# Tuning a helical minibinder against a bacterial DUF4325 protein

The target was a bacterial protein containing a DUF4325 domain, and the binder was a helical miniprotein of 93 residues.

Target sequence: MDEVKVNIFSIVGQEDCTLPEDGDKVYKTIQKILNENKKASLSFLHVNKLTTAFLNNAIGKLYGEFDENKIKESLSVQDLSDSGKVRLKRVTTNAKNYFKNPEQIRASIQEILGEDDGE

Starting binder: MKKIKFLSAEEQREEIKEMVKGNPKLAKDFEELLESAKSLSYDPFDDGIIKSFQKKLKKLVKRMEKEGVSFYGIYVFFLEVLSLVKRRIKEKQ

Backbone model:
């Protein structure tokens, strides 16, 4: 089965993976691999700082385009610290919940924020 | 003794700060929200404090939309803030 190693450090060009736009670069790389029906193996080797903002754009957004089972079968992660694993788990859990029904999520947030009907 | 499998409250706060770091107005709004969240964690049943927190959170969400943050991004921010507040309330118990 075809597998492509994705070196996050090489795509971002630095050890700090904190910017949403750098996350988008990683997203596009993974997207191409999955669209070719290949597996993507993400390596976090040499990544020093990692934020959920980066991970939401790099990985979380995949759940808006690809089925959860496709991602589960086609995407693997290597060299992630314990702290990075916690961040990634939060990102993927929240992304799955969001993309199941974004309109329901939007409605729930608006209700919690207390909309003024302004009639 | 302790296994580090979760972000600490301070680490979580820093994550949210990174989301707004490049925008001074968002950063200021976030700090005001955190002060309101602290008050709410001590008095979670006070209607005035609840409404103040909701108002500040709503204002911040609207600014994020104006700055072009996607609704997915707003959702994850919203969840992190509520998780922080919920954590502080549990710590009082």

The target's site was mostly helical. It included a polar patch around T51, T52, R87 and R90, a middle region around N56, N94 and Y98, and a hydrophobic stretch at I109, I112 and L113. Binder helix 1 faced the polar patch, helix 4 spanned the middle, and helices 3 and 4 shared the hydrophobic stretch.

All structures and binding outcomes here came from computation rather than experiment. Each design was built on, and compared with, the parent sequence, meaning the best one so far.

## Design 1: K58R and Y75Q

Bearing K58R and Y75Q, the binder was predicted to bind far less strongly. In the parent, K58 on helix 3 lay against target L113, and Y75 on helix 4 covered target N94, Y98, I105 and I109. Glutamine offers little of a ring's broad surface, a plausible cost, but the variant had no reliable placement to inspect.

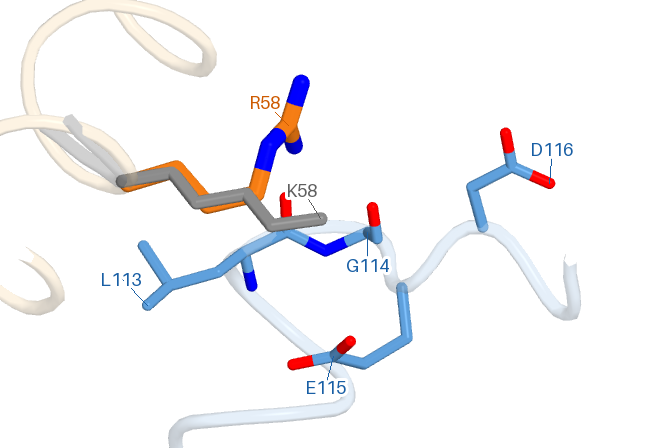
K58R overlaid on the parent's pose near target L113 and D116, with the old side chain gray, the new one orange and target residues blue. Throughout, dashed lines are the polar contacts of just the one model drawn; the text goes by what most predictions agree on, which may be fewer bonds.

## Design 2: I4V, L7Q and Y75L

With I4V, L7Q and Y75L, the modelled hold on the target loosened sharply, leaving no credible pose. In the binder's opening loop, I4 had lacked a steady contact, while L7 had rested on target R87. Leucine kept position 75 hydrophobic but shorter and without a ring. Either that or the polar Q7 could have been responsible.

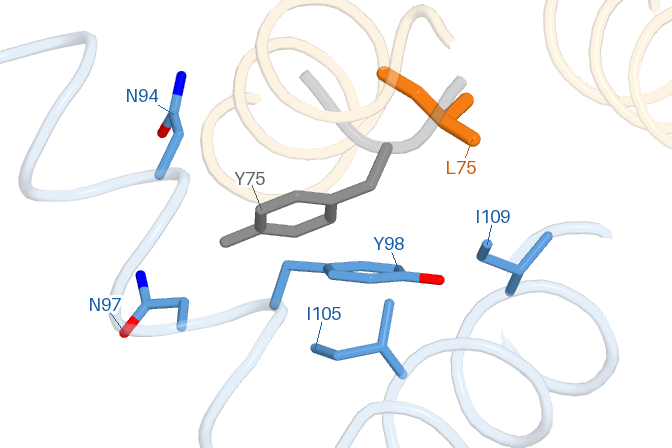
Y75L beside target N94, Y98, I105 and I109.

## Design 3: E15Q and V61I

The E15Q and V61I variant was predicted to bind about as well as the parent, which was kept. E15 on helix 1 had hydrogen-bonded to target T52 and formed a salt bridge with target R87. Neutral Q15 only grazed target T18, T51 and A53, and I61 on helix 3 made lighter contact with target L113 than valine had. The pose shifted, and binder I4 settled against target F44, V47 and L50, perhaps compensating.

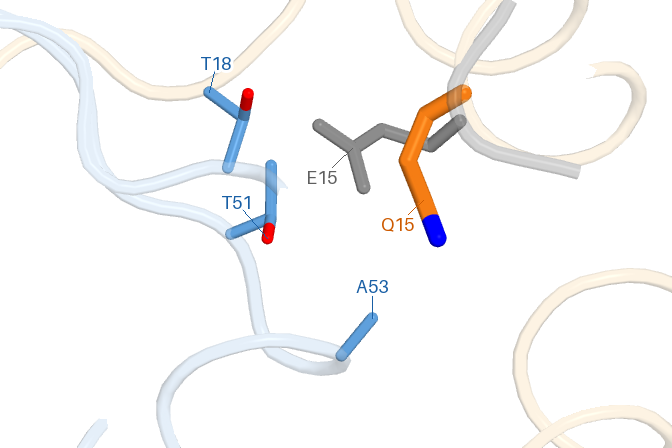
E15Q near target T18, T51 and A53, with the old binder overlaid on the new pose.

## Design 4: Y75M and L79Y

Together, Y75M and L79Y greatly destabilized the predicted complex, and no dependable pose emerged. Both positions on helix 4 had touched target N94. Flexible methionine may have replaced the ring poorly, or the larger tyrosine may have crowded position 79.

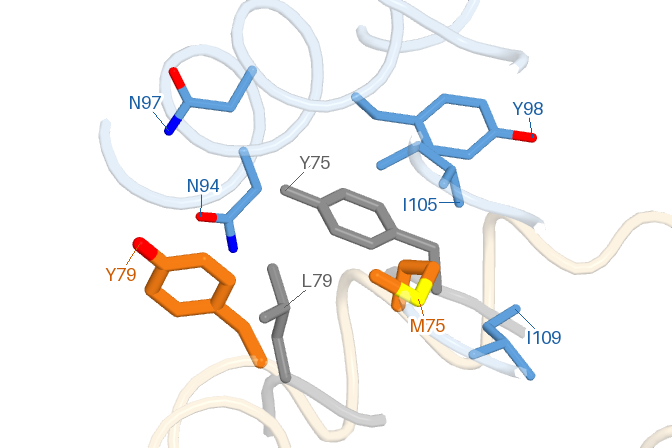
Y75M and L79Y near target N94, Y98 and I109.

## Design 5: E15F and L57K

I'd call E15F with L57K a heavy loser for predicted binding. Phenylalanine could supply none of binder E15's side-chain bonds to target T52 and R87, while lysine put a charge where binder L57 had met target L113. Both look like chemical mismatches, though the binder's placement was too uncertain to check.

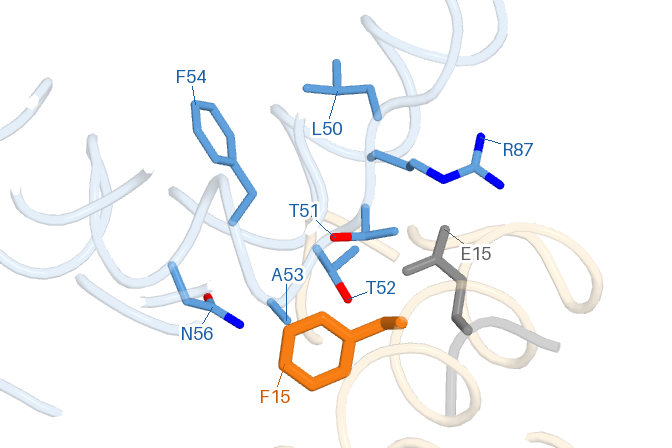
E15F overlaid on the parent's pose near target T51, T52 and R87.

## Design 6: E15D and K21A

Carrying E15D and K21A, the binder was predicted to bind more strongly, and it became the parent. Binder D15 kept a hydrogen bond to target T52 and the salt bridge to target R87, using a shorter side chain that may pay less to hold still. Binder loop position 21 had no steady contact before or after. The contacts therefore did not settle which mutation helped.

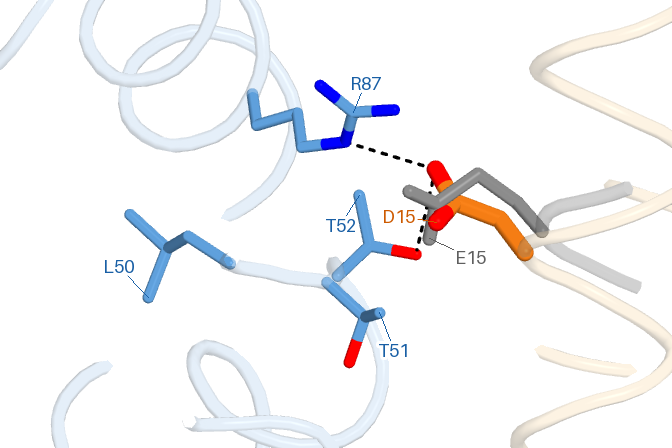
E15D beside target T51, T52 and R87.

## Design 7: V76P

With V76P, the computed grip on the target weakened drastically. Binder V76 had sat against target N56, from within helix 4. Proline lacks the backbone hydrogen a helix needs, so it probably distorted this central element. The variant could not be placed with confidence.

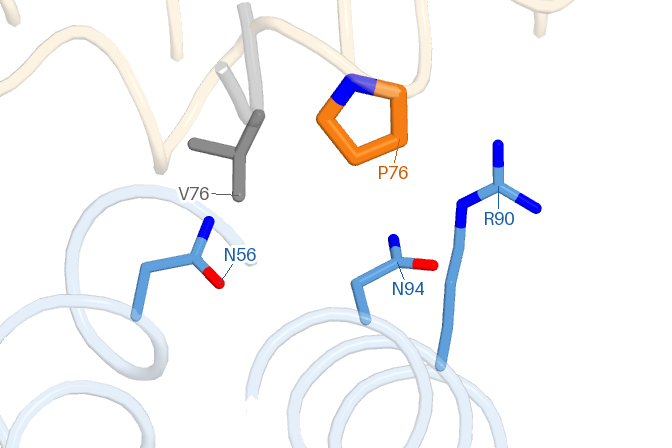
V76P overlaid on the parent's pose near target N56, R90 and N94.

## Design 8: E11Q, Q54K and F78Y

The E11Q, Q54K and F78Y variant was a stronger predicted binder than the parent, and all three mutations were carried forward. Binder positions 11 and 54 only brushed the target before and after, near its R87 and L113 respectively. On helix 4, Y78 retained phenylalanine's contacts with target I109 and L113 but not I112. Binder I4 picked up target V86, while binder Y75 lost a hydrogen bond to the target's N94 backbone. These small exchanges offered no clear explanation.

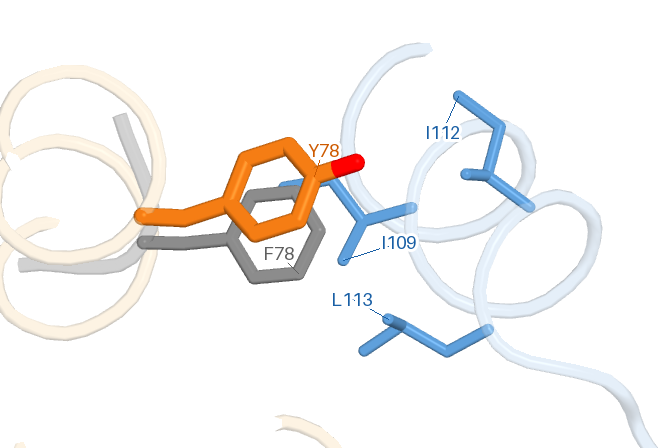
F78Y beside target I109, I112 and L113.

## Design 9: E18D and Y75L

E18D and Y75L severely destabilized the modelled complex, which had no trustworthy pose. Aspartate shortened a helix 1 side chain that had leaned on target T51, and leucine again removed the binder's ring from beside target Y98. Since design 2 shared Y75L, suspicion fell on that mutation, although it was never tested alone.

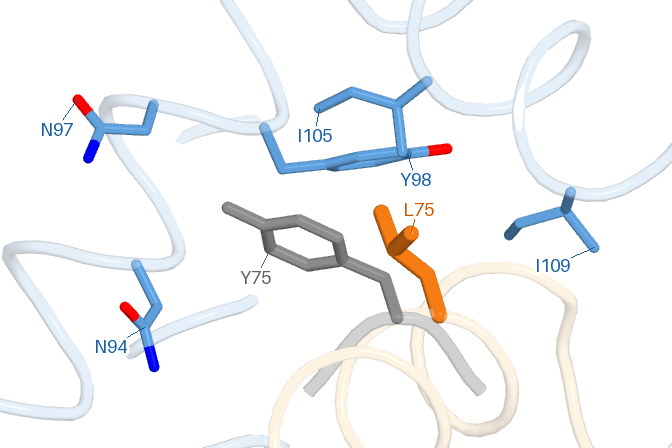
Y75L near target N94, Y98, I105 and I109.

## Design 10: V76P

I'd call V76P, now on the updated parent, a major loss for predicted binding. Valine had still been touching target N56, and proline again left the binder without a convincing placement. The repeat supported the idea that helix 4 needs a regular backbone here.

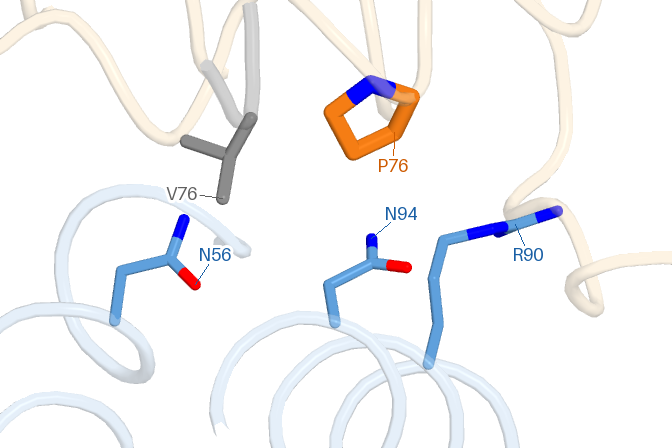
V76P laid onto the parent's pose beside target N56, R90 and N94.

## Design 11: E18G and F71Y

Bearing E18G and F71Y, the binder was expected to bind more strongly, and it replaced the parent. On helix 4, F71 had contacted target R106 and I109. Tyrosine kept both, reached target Y98 and hydrogen-bonded to target Q110. Binder G18 gave up target T51 and only skimmed P20 and A53.

Helix 4 also gained packing on target I109 and I112, while helix 3 lost some contacts around target L113. The new hydroxyl is an appealing explanation, but glycine may have contributed too.

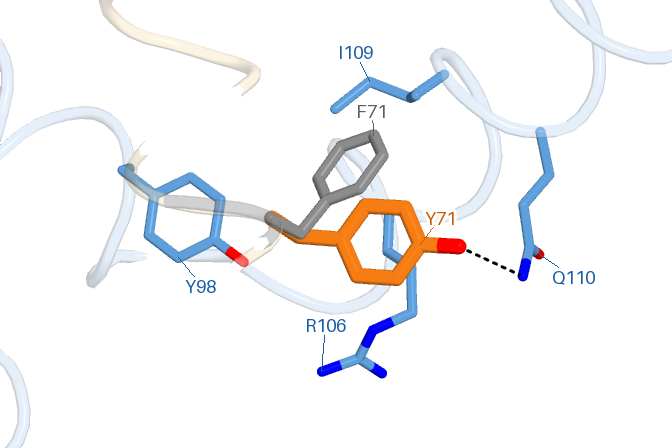
F71Y among target Y98, R106, I109 and Q110.

## Design 12: D15N

With D15N alone, the predicted hold loosened greatly. Binder N15 still hydrogen-bonded to target T52 but lost the salt bridge to target R87. New salt bridges from binder K54 and K58 to target D116 and D117 did not make up the difference.

Because the two side chains are nearly the same size, the charge probably mattered in this pose. Neutral Q15 had been tolerated in design 3, but with a second mutation and a shifted pose.

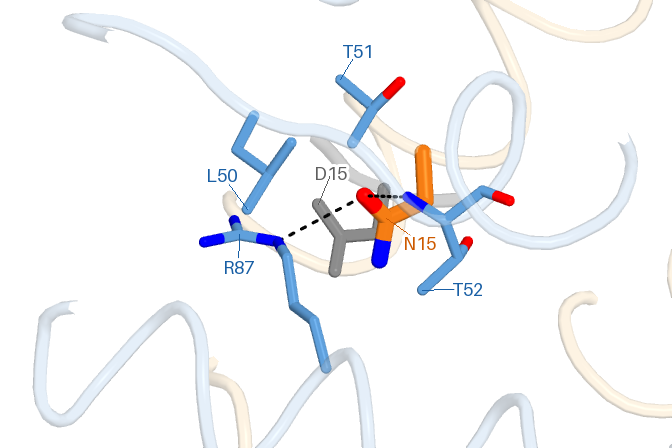
D15N beside target T51, T52 and R87.

## Design 13: K5D, M19Y and Y72F

The K5D, M19Y and Y72F variant was a much weaker predicted binder than the parent. In the opening loop, D5 lost lysine's faint contact with target V86. On helix 1, Y19 kept methionine's contact with target A53 and added a hydrogen bond to target N56. On helix 4, F72 occupied tyrosine's pocket between target N56, G60, K61, A95, Y98 and F99. Neighboring Y71 lost its bond to target Q110, but no single mutation could be blamed.

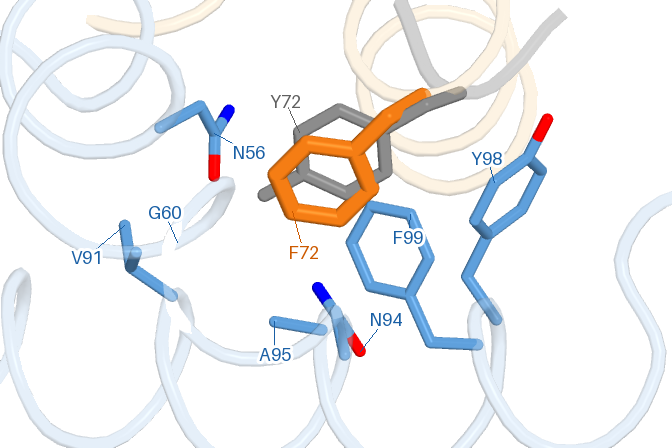
Y72F among target N56, G60, A95, Y98 and F99.

## Design 14: R87E

R87E, at the binder's own position 87 on helix 4, stabilized the predicted complex and was retained. Neither side chain touched the target steadily, so the effect appeared indirect. Binder K5 now packed against target V86, the Q11 backbone bonded to target R87, and Q12 bonded to target R90, although binder E80 lost its salt bridge to R90. Reversing the charge may have suited the target's arginine-bearing face.

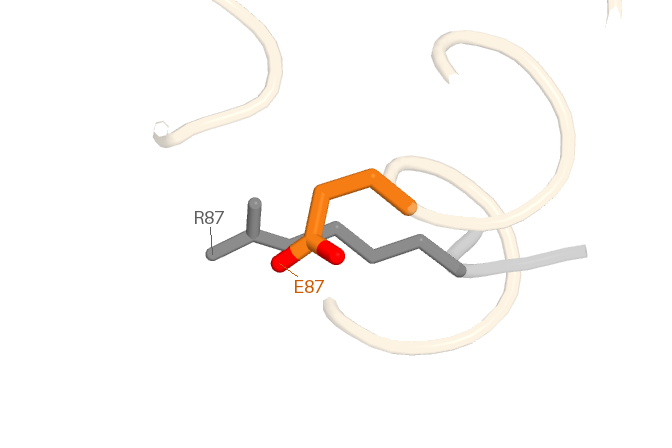
The binder's R87E mutation, with no target residue close enough to be drawn.

## Design 15: Q11R and Y72R

I'd call Q11R with Y72R a large setback for predicted binding, with no reliable pose. Binder Q11 had bonded through its backbone to target R87, so arginine there could bring like charges together. Binder Y72 had filled its pocket and hydrogen-bonded to the target's N56 backbone. Arginine probably suited that partly hydrophobic space poorly, especially beside target K61.

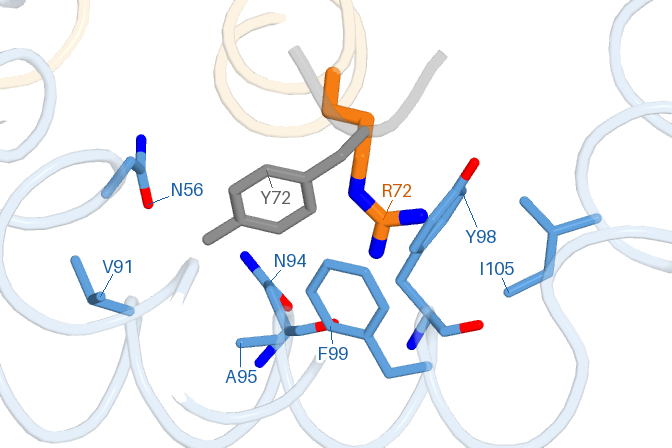
Y72R overlaid on the parent's pose near target N56, A95, Y98 and F99.

## Design 16: M19Y and G73E

With M19Y and G73E in place, the binder was predicted to bind less strongly. Binder Y19 again bonded to target N56, and E73 on helix 4 bonded to target N57, where glycine had made no steady contact. However, binder K5 left target V86, Q11 lost its bond to target R87, and D15 lost its bond to the target's T52 backbone. The additions may have unsettled the polar patch.

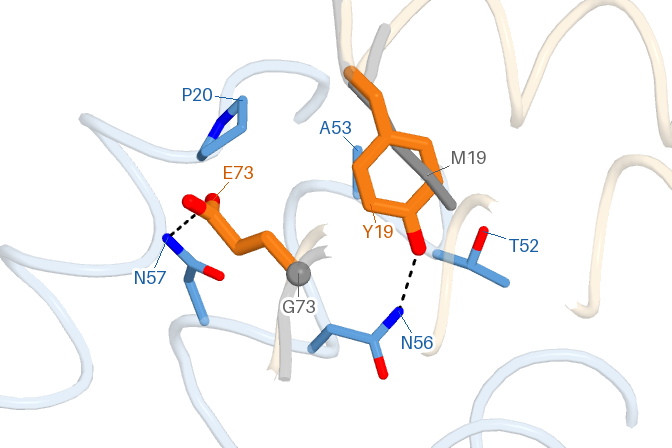
M19Y and G73E near target A53, N56 and N57.

## Design 17: M19Y and Y72F

With M19Y and Y72F, the modelled hold loosened. Binder F72 preserved the pocket packing but lost tyrosine's hydrogen bonds to target N56 and Y98. Binder Y19 bonded to N56, while the K5 and Q11 contacts vanished as in design 16. That shared pattern hinted at M19Y, though the missing hydroxyl at position 72 could also have mattered.

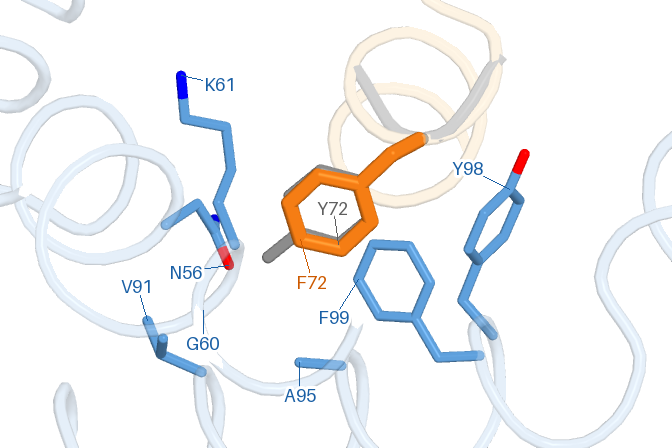
Y72F beside target N56, G60, K61, Y98 and F99.

## Design 18: Q12N and Y75R

The Q12N and Y75R variant was predicted to bind far more weakly than the parent and found no convincing pose. Shortening Q12 on helix 1 may have put target R90 out of reach. At binder position 75, arginine replaced the ring with a charge beside target I105 and I109, a likely mismatch.

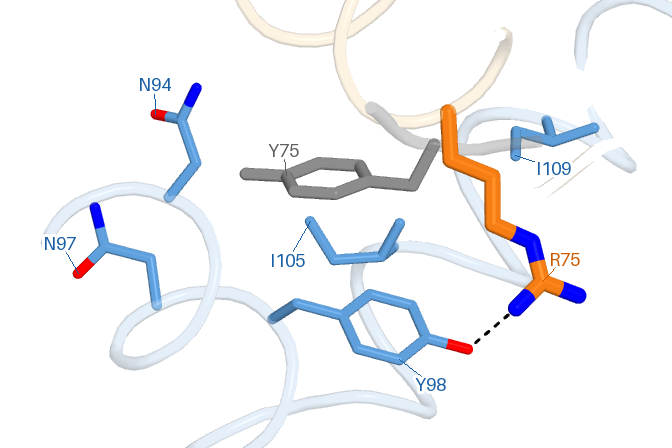
Y75R near target N94, Y98, I105 and I109.

## The final binder

Design 14 was the best overall, with a confidently modelled interface and far better predicted binding than the start. It carried E11Q, E15D, E18G, K21A, Q54K, F71Y, F78Y and R87E.

Final binder: MKKIKFLSAEQQREDIKGMVAGNPKLAKDFEELLESAKSLSYDPFDDGIIKSFKKKLKKLVKRMEKEGVSYYGIYVFYLEVLSLVKERIKEKQ

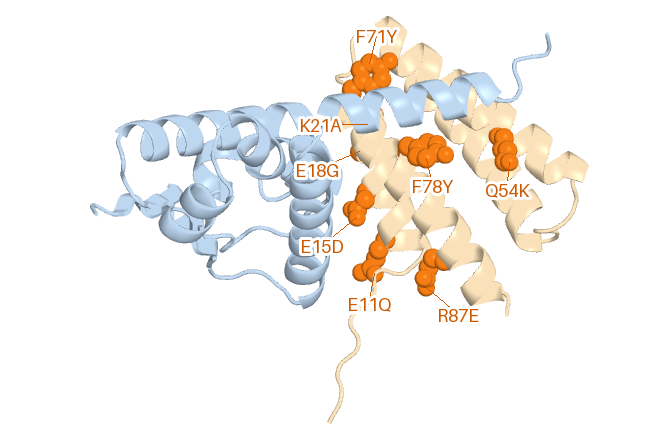
The final complex, with the target pale blue, the binder pale orange and side chains that differ from the start as orange spheres.

## What this target wants

The predictions favored an unbroken helix 4 bearing aromatic side chains. Binder Y72 filled the pocket between target N56 and F99, Y75 covered target Y98, I105 and I109, and Y71 added a hydrogen bond to target Q110. Every design replacing Y72 or Y75 scored as a weaker binder, though always alongside other mutations. Binder V76 and L79 supplied smaller hydrophobic contacts, while K58 and V61 met target L113.

At the polar patch, the models favored a short acid at binder position 15, facing target T52 and R87, with polar Q12, E80 and S83 around target R90. They also preferred glutamate to arginine at binder position 87, outside the interface.

The clearest things to avoid were proline at binder position 76 and neutralizing D15. Losing the ring at 72 or 75 and introducing tyrosine at 19 also went with weaker predicted binding, even when, as with Y19, a new hydrogen bond appeared.